# Substitutions in an antibody Fv modelled against a HicB-like antitoxin

Our target was a HicB-like antitoxin domain-containing protein from Pseudomonadota.

Target sequence: MFEYPVDLIPAKDGGFVVTFPDVPEAITQGGDKDEALQYASEALETALGFYIGDRRQLPLPSLAAGRPTVTPDAIVIAKMISNWLSLKK

Starting Fv, with heavy (H:) and light (L:) chains each numbered sequentially: VH: EVQLVQSGAEVKKPGSSVKVSCKASGGTSSVFNISWVRQAPGQGLEWMGVILSVIDYTNYAQKFQGRVTITADESTSTAYMELSSLRSEDTAVYYCARISLGGPDGHSWGQGTLVTVSS VL: NFMLTQPHSVSESPGKTVTISCTRSSGNIGGFLMQWYQQRPGSAPTTVIYENSKRASGVPDRFSGSIDSSSNSASLTISGLKTEDEADYYCQSLDYRTPYGVFGGGTKLTVL

Computed backbone of the complex, before any changes:
Amino acid sequence: MFEYPVDLIPAKDGGFVVTFPDVPEAITQGGDKDEALQYASEALETALGFYIGDRRQLPLPSLAAGRPTVTPDAIVIAKMISNWLSLKK
Amino acid sequence: EVQLVQSGAEVKKPGSSVKVSCKASGGTSSVFNISWVRQAPGQGLEWMGVILSVIDYTNYAQKFQGRVTITADESTSTAYMELSSLRSEDTAVYYCARISLGGPDGHSWGQGTLVTVSS
Amino acid sequence: NFMLTQPHSVSESPGKTVTISCTRSSGNIGGFLMQWYQQRPGSAPTTVIYENSKRASGVPDRFSGSIDSSSNSASLTISGLKTEDEADYYCQSLDYRTPYGVFGGGTKLTVL
Repeated sequence: MFEYPVDLIPAKDGGFVVTFPDVPEAITQGGDKDEALQYASEALETALGFYIGDRRQLPLPSLAAGRPTVTPDAIVIAKMISNWLSLKK
Repeated sequence: EVQLVQSGAEVKKPGSSVKVSCKASGGTSSVFNISWVRQAPGQGLEWMGVILSVIDYTNYAQKFQGRVTITADESTSTAYMELSSLRSEDTAVYYCARISLGGPDGHSWGQGTLVTVSS
Repeated sequence: NFMLTQPHSVSESPGKTVTISCTRSSGNIGGFLMQWYQQRPGSAPTTVIYENSKRASGVPDRFSGSIDSSSNSASLTISGLKTEDEADYYCQSLDYRTPYGVFGGGTKLTVL
């Protein structure tokens, strides 16, 4: 449902930069794919927190289209839904 | 466009604490993603910390761990930075800012609060 | 830990173009967000560039930002220099994961 696609971009000297096509603020990097995706989850949640705190319309995930995805933690998702409902009024 | 207005200048003795306020107003104002940055006389900008109050998150620069507390009061649209165990090298202008926001609007800086620590 | 290195000062004539560099000592610059701030004497800083290359509202389009992965650096470019552009300029590397923001040492721009 809240599965945000990611782009894993190989970096010089190994590792990966992770970008989110739907959430450009949520950029990070890791030393391997597993670490990069773990850090991407943290970056995504922090970036979405800025949207929630500012009461801005949340970016919604596009279709994964075969790309890996990252889902925010359940507590963050609950706050996203609450924020989205308050904006619809 | 959010406007940030800070509390007035303060003169403090070594070993005391200071609490600077930062009130947000105007526009689509939001108070809950505030960074604190200081600037000693003749020096550059130094990041102190950030609050994302809606998700109960704070992060402080290692240099200030244990001495700084950043809080926000949603009901008054006001953020606070408290720095304890003041030393003369803490003499600086302290700024609040919205600088971690991903959009063209709402990037704003408070006017700064001079804190002078002298015996 | 890393540092952002800026030249201490740059100068250029009105109407010309200046580029201020900001080099990251470690970590891939493409995995962070680079931002730029202007501070005129006696004033609070203002945000010029956010998210590497985007202009904050009210900033003239003669200001532009870029990053270069091969040199691991960011650049602020100011074309059509005006005397009002004389200020200190700071880069910042923002790690959105922990939202940790390190500033460069600053560059004094003089418009002669």

Every structure here was computed, and every verdict on binding was predicted from a modelled interface rather than measured.

## Trial 1: L:Tyr96Lys

We began in CDR-L3, where L:Tyr96 lay against target Glu25, Ala47 and Phe50. With lysine there, predicted affinity fell, and the starting design remained our template, the best so far. The variant could not be placed reliably, so we could only infer that charge suited this partly nonpolar patch poorly.

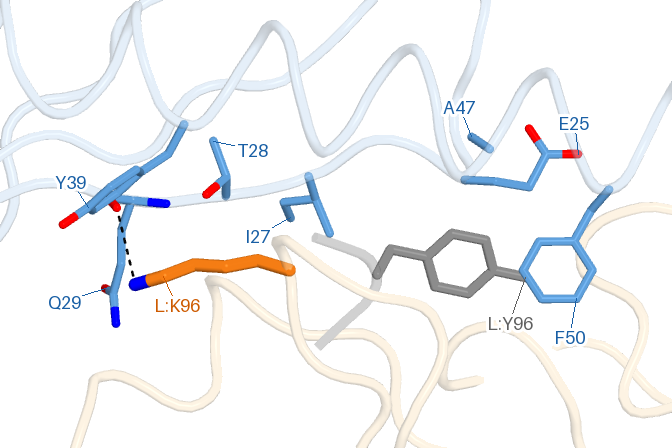
L:Tyr96Lys, with the old side chain gray, the new one orange, and target residues including Glu25, Ala47 and Phe50 blue. Here and below, any dashes link polar atoms that lie close in one sampled model; the text follows the consensus of the predictions, so the two can differ.

## Trial 2: L:Tyr96Glu

What about the opposite charge? Glutamate replaced the same ring, and predicted affinity fell again, with no trustworthy pose. Since both charges failed, the likely common problem was the loss of nonpolar surface.

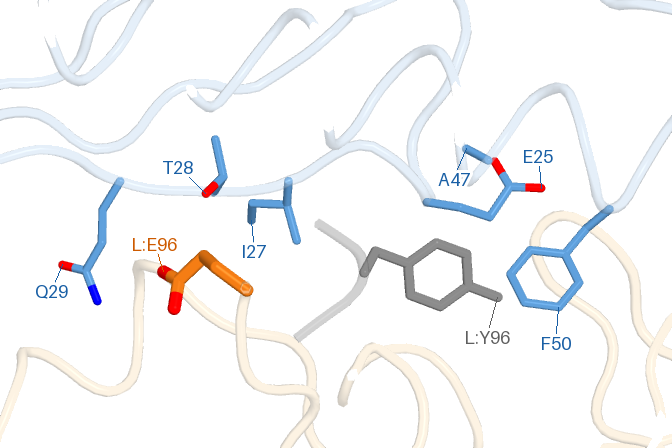
L:Tyr96Glu laid onto the template's pose, with target Glu25, Ala47 and Phe50.

## Trial 3: H:Asn33Arg

Over in CDR-H1, H:Asn33 touched target Phe50 and hydrogen-bonded to Asp54. Arginine brought a fall in predicted affinity. The complex was too uncertain to interpret, though a long, charged side chain may have been hard to accommodate.

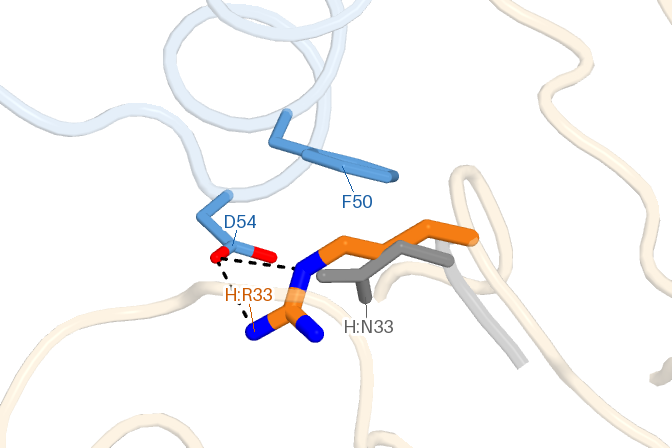
H:Asn33Arg beside target Phe50 and Asp54.

## Trial 4: H:Tyr57Lys

H:Tyr57, in CDR-H2, had no consistent contact with the target. When it became lysine, predicted affinity rose sharply, and this variant became the template.

Yet the lysine only grazed target Thr46, while H:Ile55 lost contact with target Gly49 and L:Pro99 with target Phe50. Those contacts did not explain so large a gain. Attraction to the acidic residues on that target helix was one possibility.

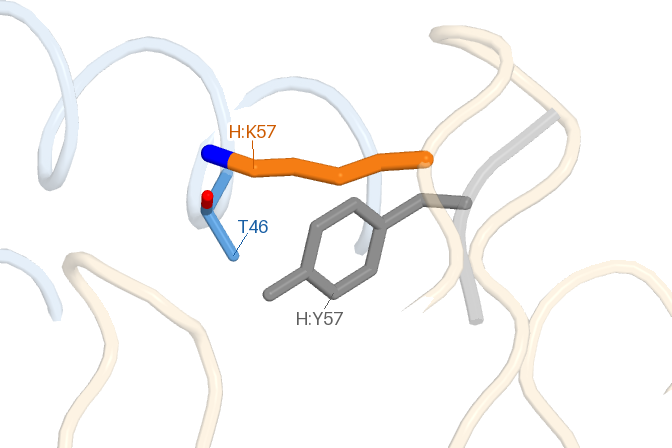
H:Tyr57Lys near target Thr46.

## Trial 5: H:Val54Phe/H:Asp56Asn

Here phenylalanine and asparagine entered CDR-H2 together. H:Val54 had rested on target Gly49, Ile52 and Asn83, with a backbone hydrogen bond to Asn83, and H:Asp56 had formed a salt bridge with target Lys79.

Predicted affinity fell. The phenylalanine met target Ile52 and Lys79, its backbone bonding to the latter, while the asparagine found no lasting partner. The lost charge pair was a plausible cause, but the ring could also have contributed.

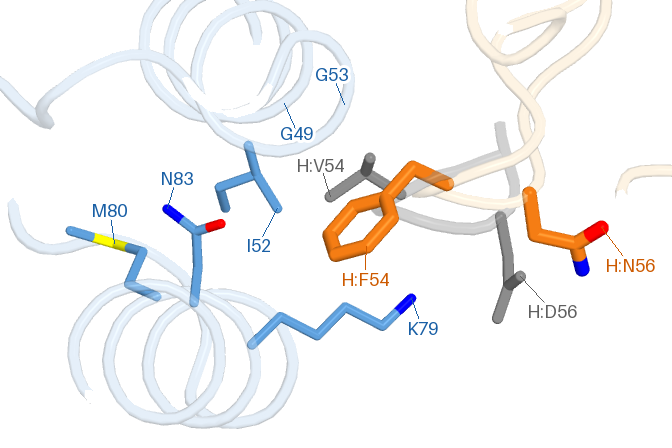
H:Val54Phe/H:Asp56Asn with target Gly49, Ile52, Lys79 and Asn83.

## Trial 6: H:Phe32Ser

The ring of H:Phe32 in CDR-H1 covered target Gly53. Shrinking it to serine left predicted affinity about level, and we kept the template. Serine hydrogen-bonded to that glycine's backbone, perhaps making up for the ring, although the H:Asp56 salt bridge disappeared.

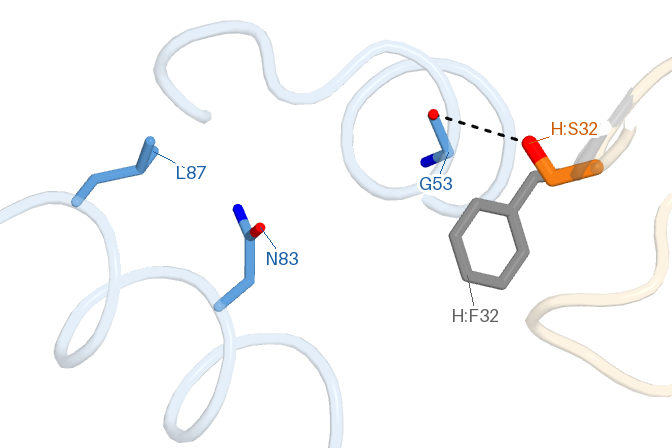
H:Phe32Ser with target Gly53, Asn83 and Leu87.

## Trial 7: H:Asp56Gly

Next H:Asp56, the partner of target Lys79, changed alone to glycine. Predicted affinity fell. Glycine held no stable contact, which suggested that the acid was useful. But the bridge had vanished harmlessly in trial 6, so added loop flexibility may also have mattered.

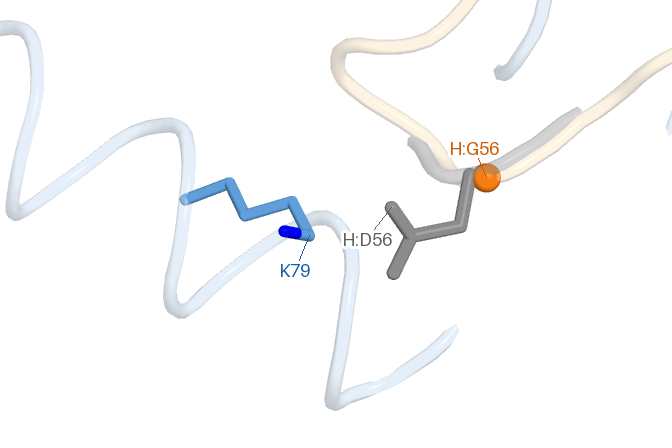
H:Asp56Gly beside target Lys79.

## Trial 8: H:Leu52Trp

H:Leu52 in CDR-H2 sat against target Gly49 and Phe50. What would tryptophan do there? It lowered predicted affinity. The indole kept Phe50 and exchanged Gly49 for Thr46, and was probably too bulky to sit comfortably against the helix.

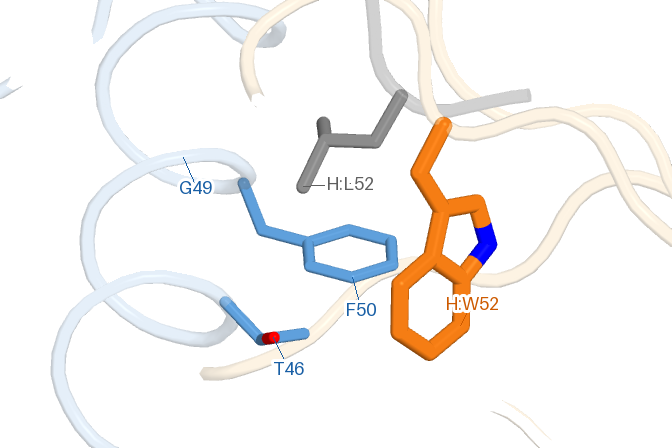
H:Leu52Trp with target Thr46, Gly49 and Phe50.

## Trial 9: H:Phe32Leu/H:Asn33Arg

Back in CDR-H1, leucine replaced the ring over target Gly53, and arginine replaced the asparagine touching target Phe50 and Asp54. Together they made predicted affinity fall.

Leucine kept Gly53, and arginine kept Phe50 while forming a salt bridge with Asp54. Elsewhere H:Ile55 regained target Gly49, but H:Asp56 lost its bridge. Trial 3 made arginine the likelier culprit, despite its new charge pair.

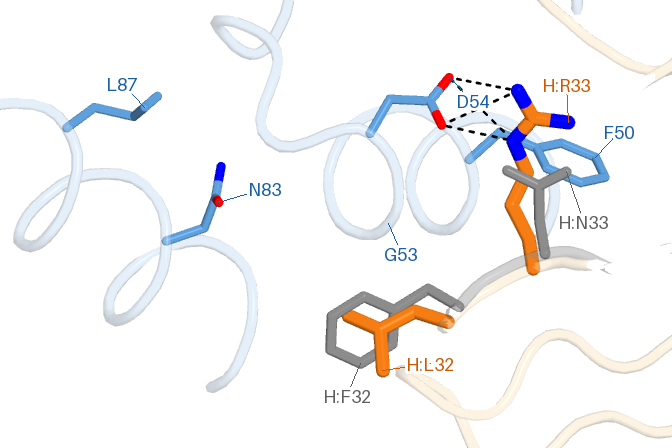
H:Phe32Leu/H:Asn33Arg with target Phe50, Gly53 and Asp54.

## Trial 10: H:Gly103Leu

In CDR-H3, H:Gly103 only brushed target Arg56. Predicted affinity rose with leucine, and the substitution joined the template. The new side chain lay against target Asp54 and Arg56, and L:Ser70 gained a backbone hydrogen bond to target Lys12. Even charged residues offer carbon surface, and leucine probably covered some that glycine could not reach.

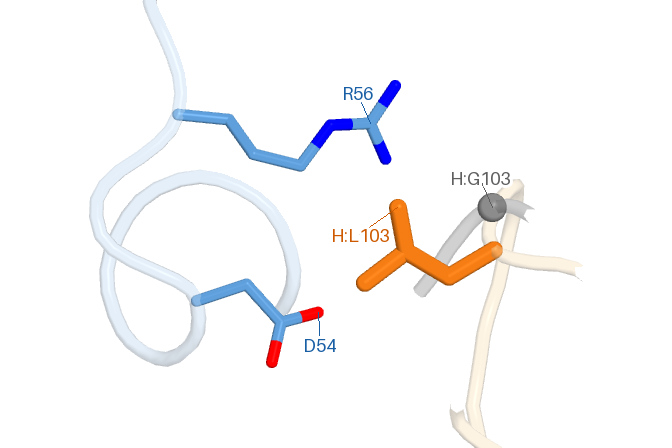
H:Gly103Leu beside target Asp54 and Arg56.

## Trial 11: L:Tyr96Val/L:Pro99Leu

This trial put valine and leucine into CDR-L3. In the current template, L:Tyr96 touched target Thr46 and Phe50, with a backbone hydrogen bond to Thr46, while L:Pro99 had no persistent contact. Predicted affinity rose, and both substitutions were carried forward.

Valine kept Thr46, and leucine reached both Thr46 and Phe50. Target Thr46 also gained packing from H:Leu52 and a backbone hydrogen bond from L:Arg97, while losing packing from H:Ile55. L:Asn28 stopped packing against target Gln29, and the L:Ser70 bond went too. The pair may have fitted the helix better, though neither substitution could be credited alone.

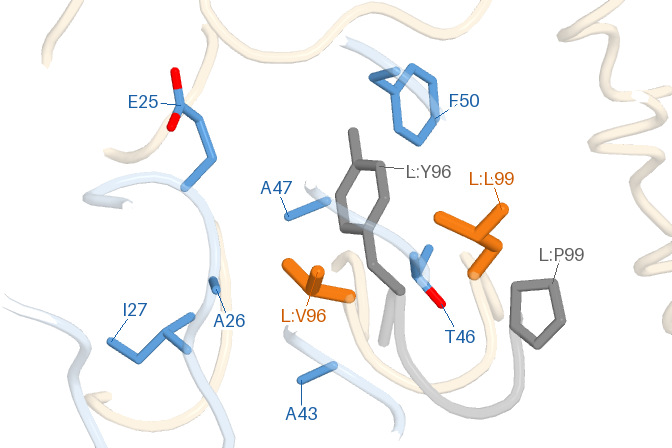
L:Tyr96Val/L:Pro99Leu with target Glu25, Thr46, Ala47 and Phe50.

## Trial 12: L:Arg97Tyr

Next door, L:Arg97 lay along target Tyr39, Glu42 and Ala43, with a salt bridge to Glu42 and that backbone bond to Thr46. On substitution with tyrosine, predicted affinity fell. The ring kept Tyr39 and Glu42, and the backbone bond passed to L:Val96, leaving the lost salt bridge and Ala43 contact as the likely costs.

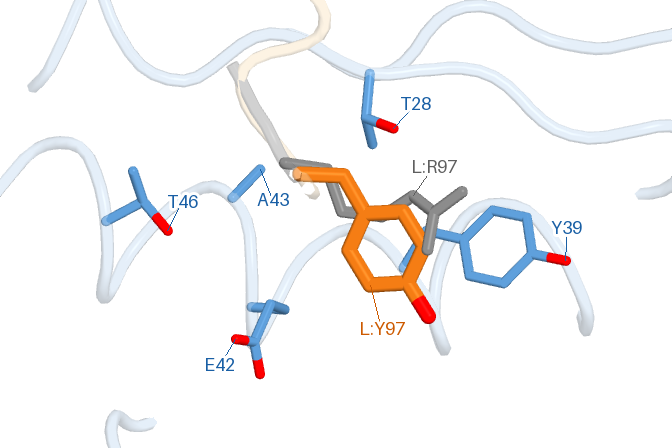
L:Arg97Tyr with target Tyr39, Glu42, Ala43 and Thr46.

## Trial 13: H:Leu103Met

Methionine then replaced H:Leu103, which leaned on target Asp54 and Arg56. Predicted affinity hardly moved, so leucine stayed. The same contacts survived, and L:Val96 gained a backbone bond to target Thr46. Either nonpolar chain seemed able to cover this spot.

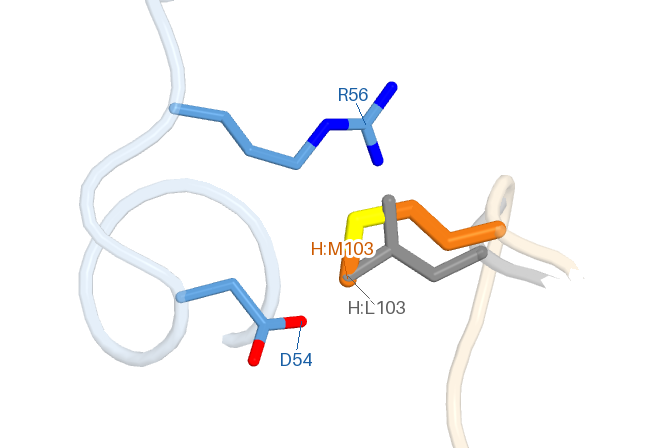
H:Leu103Met beside target Asp54 and Arg56.

## Trial 14: H:Ile55Arg

H:Ile55 in CDR-H2 skimmed target Glu45, Thr46, Gly49 and Val76. With arginine, predicted affinity held steady and the template stood. Arginine did pack against Glu45 and form a salt bridge, but the cost of shedding water and ordering a long side chain may have cancelled the benefit.

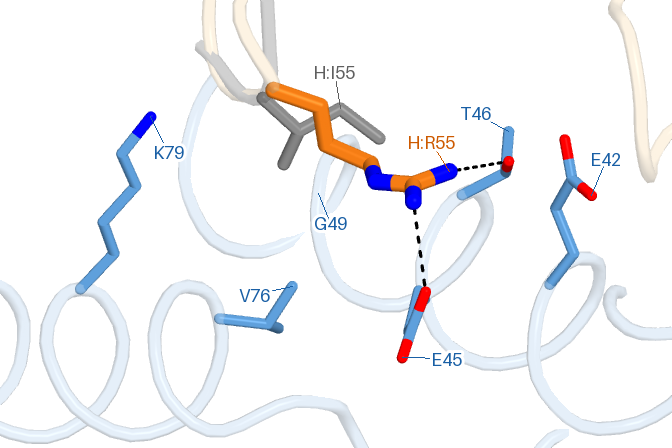
H:Ile55Arg with target Glu45, Thr46, Gly49 and Val76.

## Trial 15: H:Leu101Trp

In CDR-H3, H:Leu101 contacted target Glu25 and Phe50, and its backbone hydrogen-bonded to Arg56. Tryptophan went in, and predicted affinity fell. It retained all of those interactions and added target Thr46 and Ala47, so the contacts gave no explanation. Crowding was a possibility.

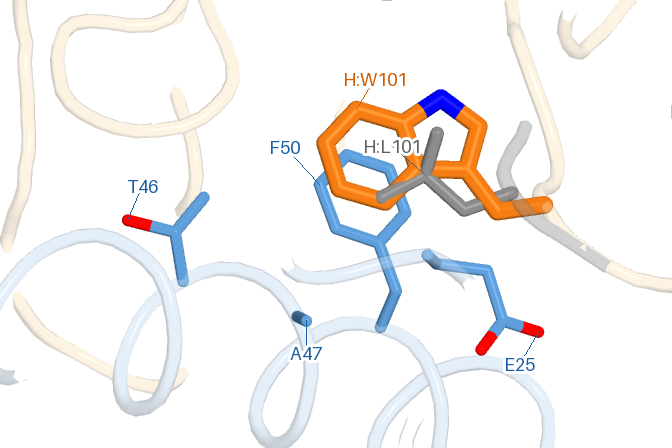
H:Leu101Trp with target Glu25, Thr46, Ala47 and Phe50.

## Trial 16: H:Leu52Gln

We returned to H:Leu52, by now against target Thr46 and Phe50. Glutamine made little difference to predicted affinity and was not kept. It held Phe50 alone, while H:Ile55 settled onto target Glu45 and Thr46. Set beside tryptophan, this suggested that size mattered more here than polarity.

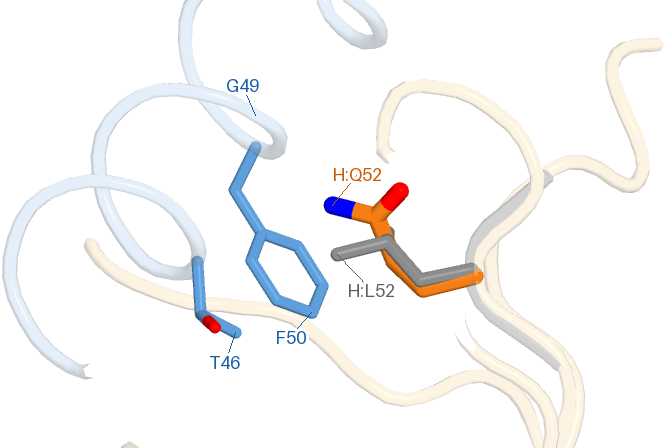
H:Leu52Gln with target Thr46, Gly49 and Phe50.

## Trial 17: L:Phe32Ser

In CDR-L1, serine replaced L:Phe32, which rested on Gln29 in a target strand. Predicted affinity was essentially unchanged, and the template stayed. Serine scarcely reached target Ile27, and L:Leu33 lost its packing there, so these strand contacts apparently contributed little.

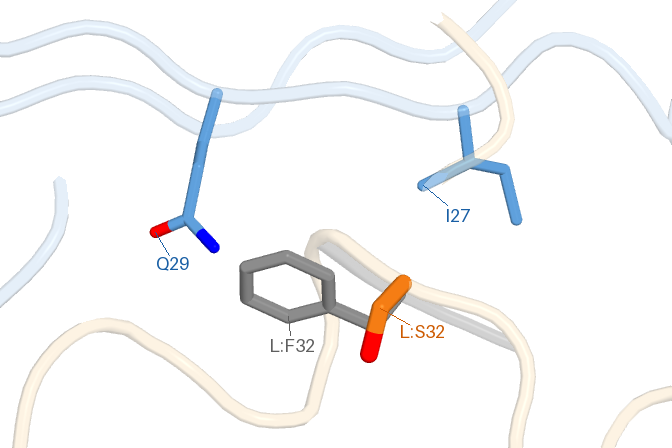
L:Phe32Ser with target Ile27 and Gln29.

## Trial 18: H:Asn33Gln

H:Asn33, at this stage touching only target Phe50, was lengthened to glutamine. Predicted affinity stayed about the same, and asparagine remained. Glutamine preserved the contact, and L:Val96 picked up a backbone bond to target Thr46. A neutral amide seemed acceptable where arginine had not been.

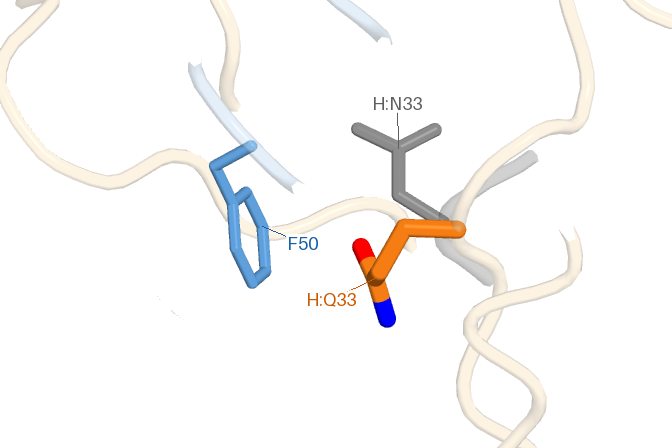
H:Asn33Gln beside target Phe50.

## What the predictions favored

The best design was the template from trial 11, carrying H:Tyr57Lys/H:Gly103Leu/L:Tyr96Val/L:Pro99Leu. Its interface was modelled with confidence, and its predicted affinity stood far above the start's.

Its sequence: VH: EVQLVQSGAEVKKPGSSVKVSCKASGGTSSVFNISWVRQAPGQGLEWMGVILSVIDKTNYAQKFQGRVTITADESTSTAYMELSSLRSEDTAVYYCARISLGLPDGHSWGQGTLVTVSS VL: NFMLTQPHSVSESPGKTVTISCTRSSGNIGGFLMQWYQQRPGSAPTTVIYENSKRASGVPDRFSGSIDSSSNSASLTISGLKTEDEADYYCQSLDVRTLYGVFGGGTKLTVL

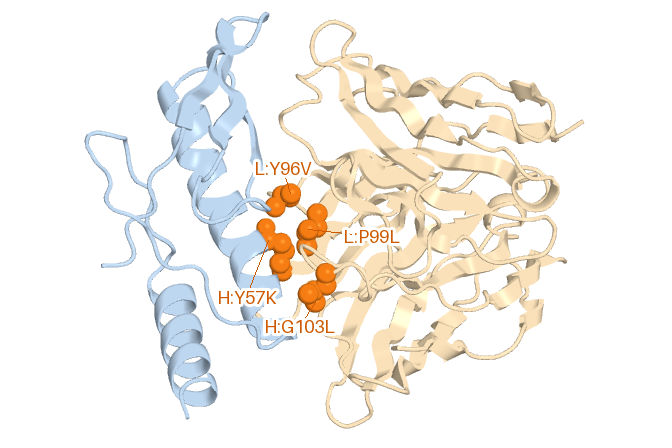
The whole final complex, with the target pale blue, the binder pale orange, and side chains that differ from the start as orange spheres.

So what did this target want? The predictions favored medium-sized nonpolar side chains around its helical Thr46 and Phe50, supplied by H:Leu52, H:Ile99, H:Leu101, L:Val96 and L:Leu99. H:Val54 extended that cover to target Gly49 and Ile52, and leucine or methionine at H:103 covered target Asp54 and Arg56.

Around this core, they favored complementary charge. In the final model H:Lys57 and L:Arg97 both paired with target Glu42, a possible reason for lysine's large gain, and H:Arg98, never varied, paired with target Asp54. Aspartate was preferred at H:56, although its bridge was absent from that model, and a neutral amide at H:33.

H:32, H:55 and L:32 each tolerated a very different side chain, and H:52 accepted glutamine. The predictions argued against charge at L:96, arginine at H:33, tyrosine at L:97 and tryptophan at H:52 or H:101, even where a substitution added contacts.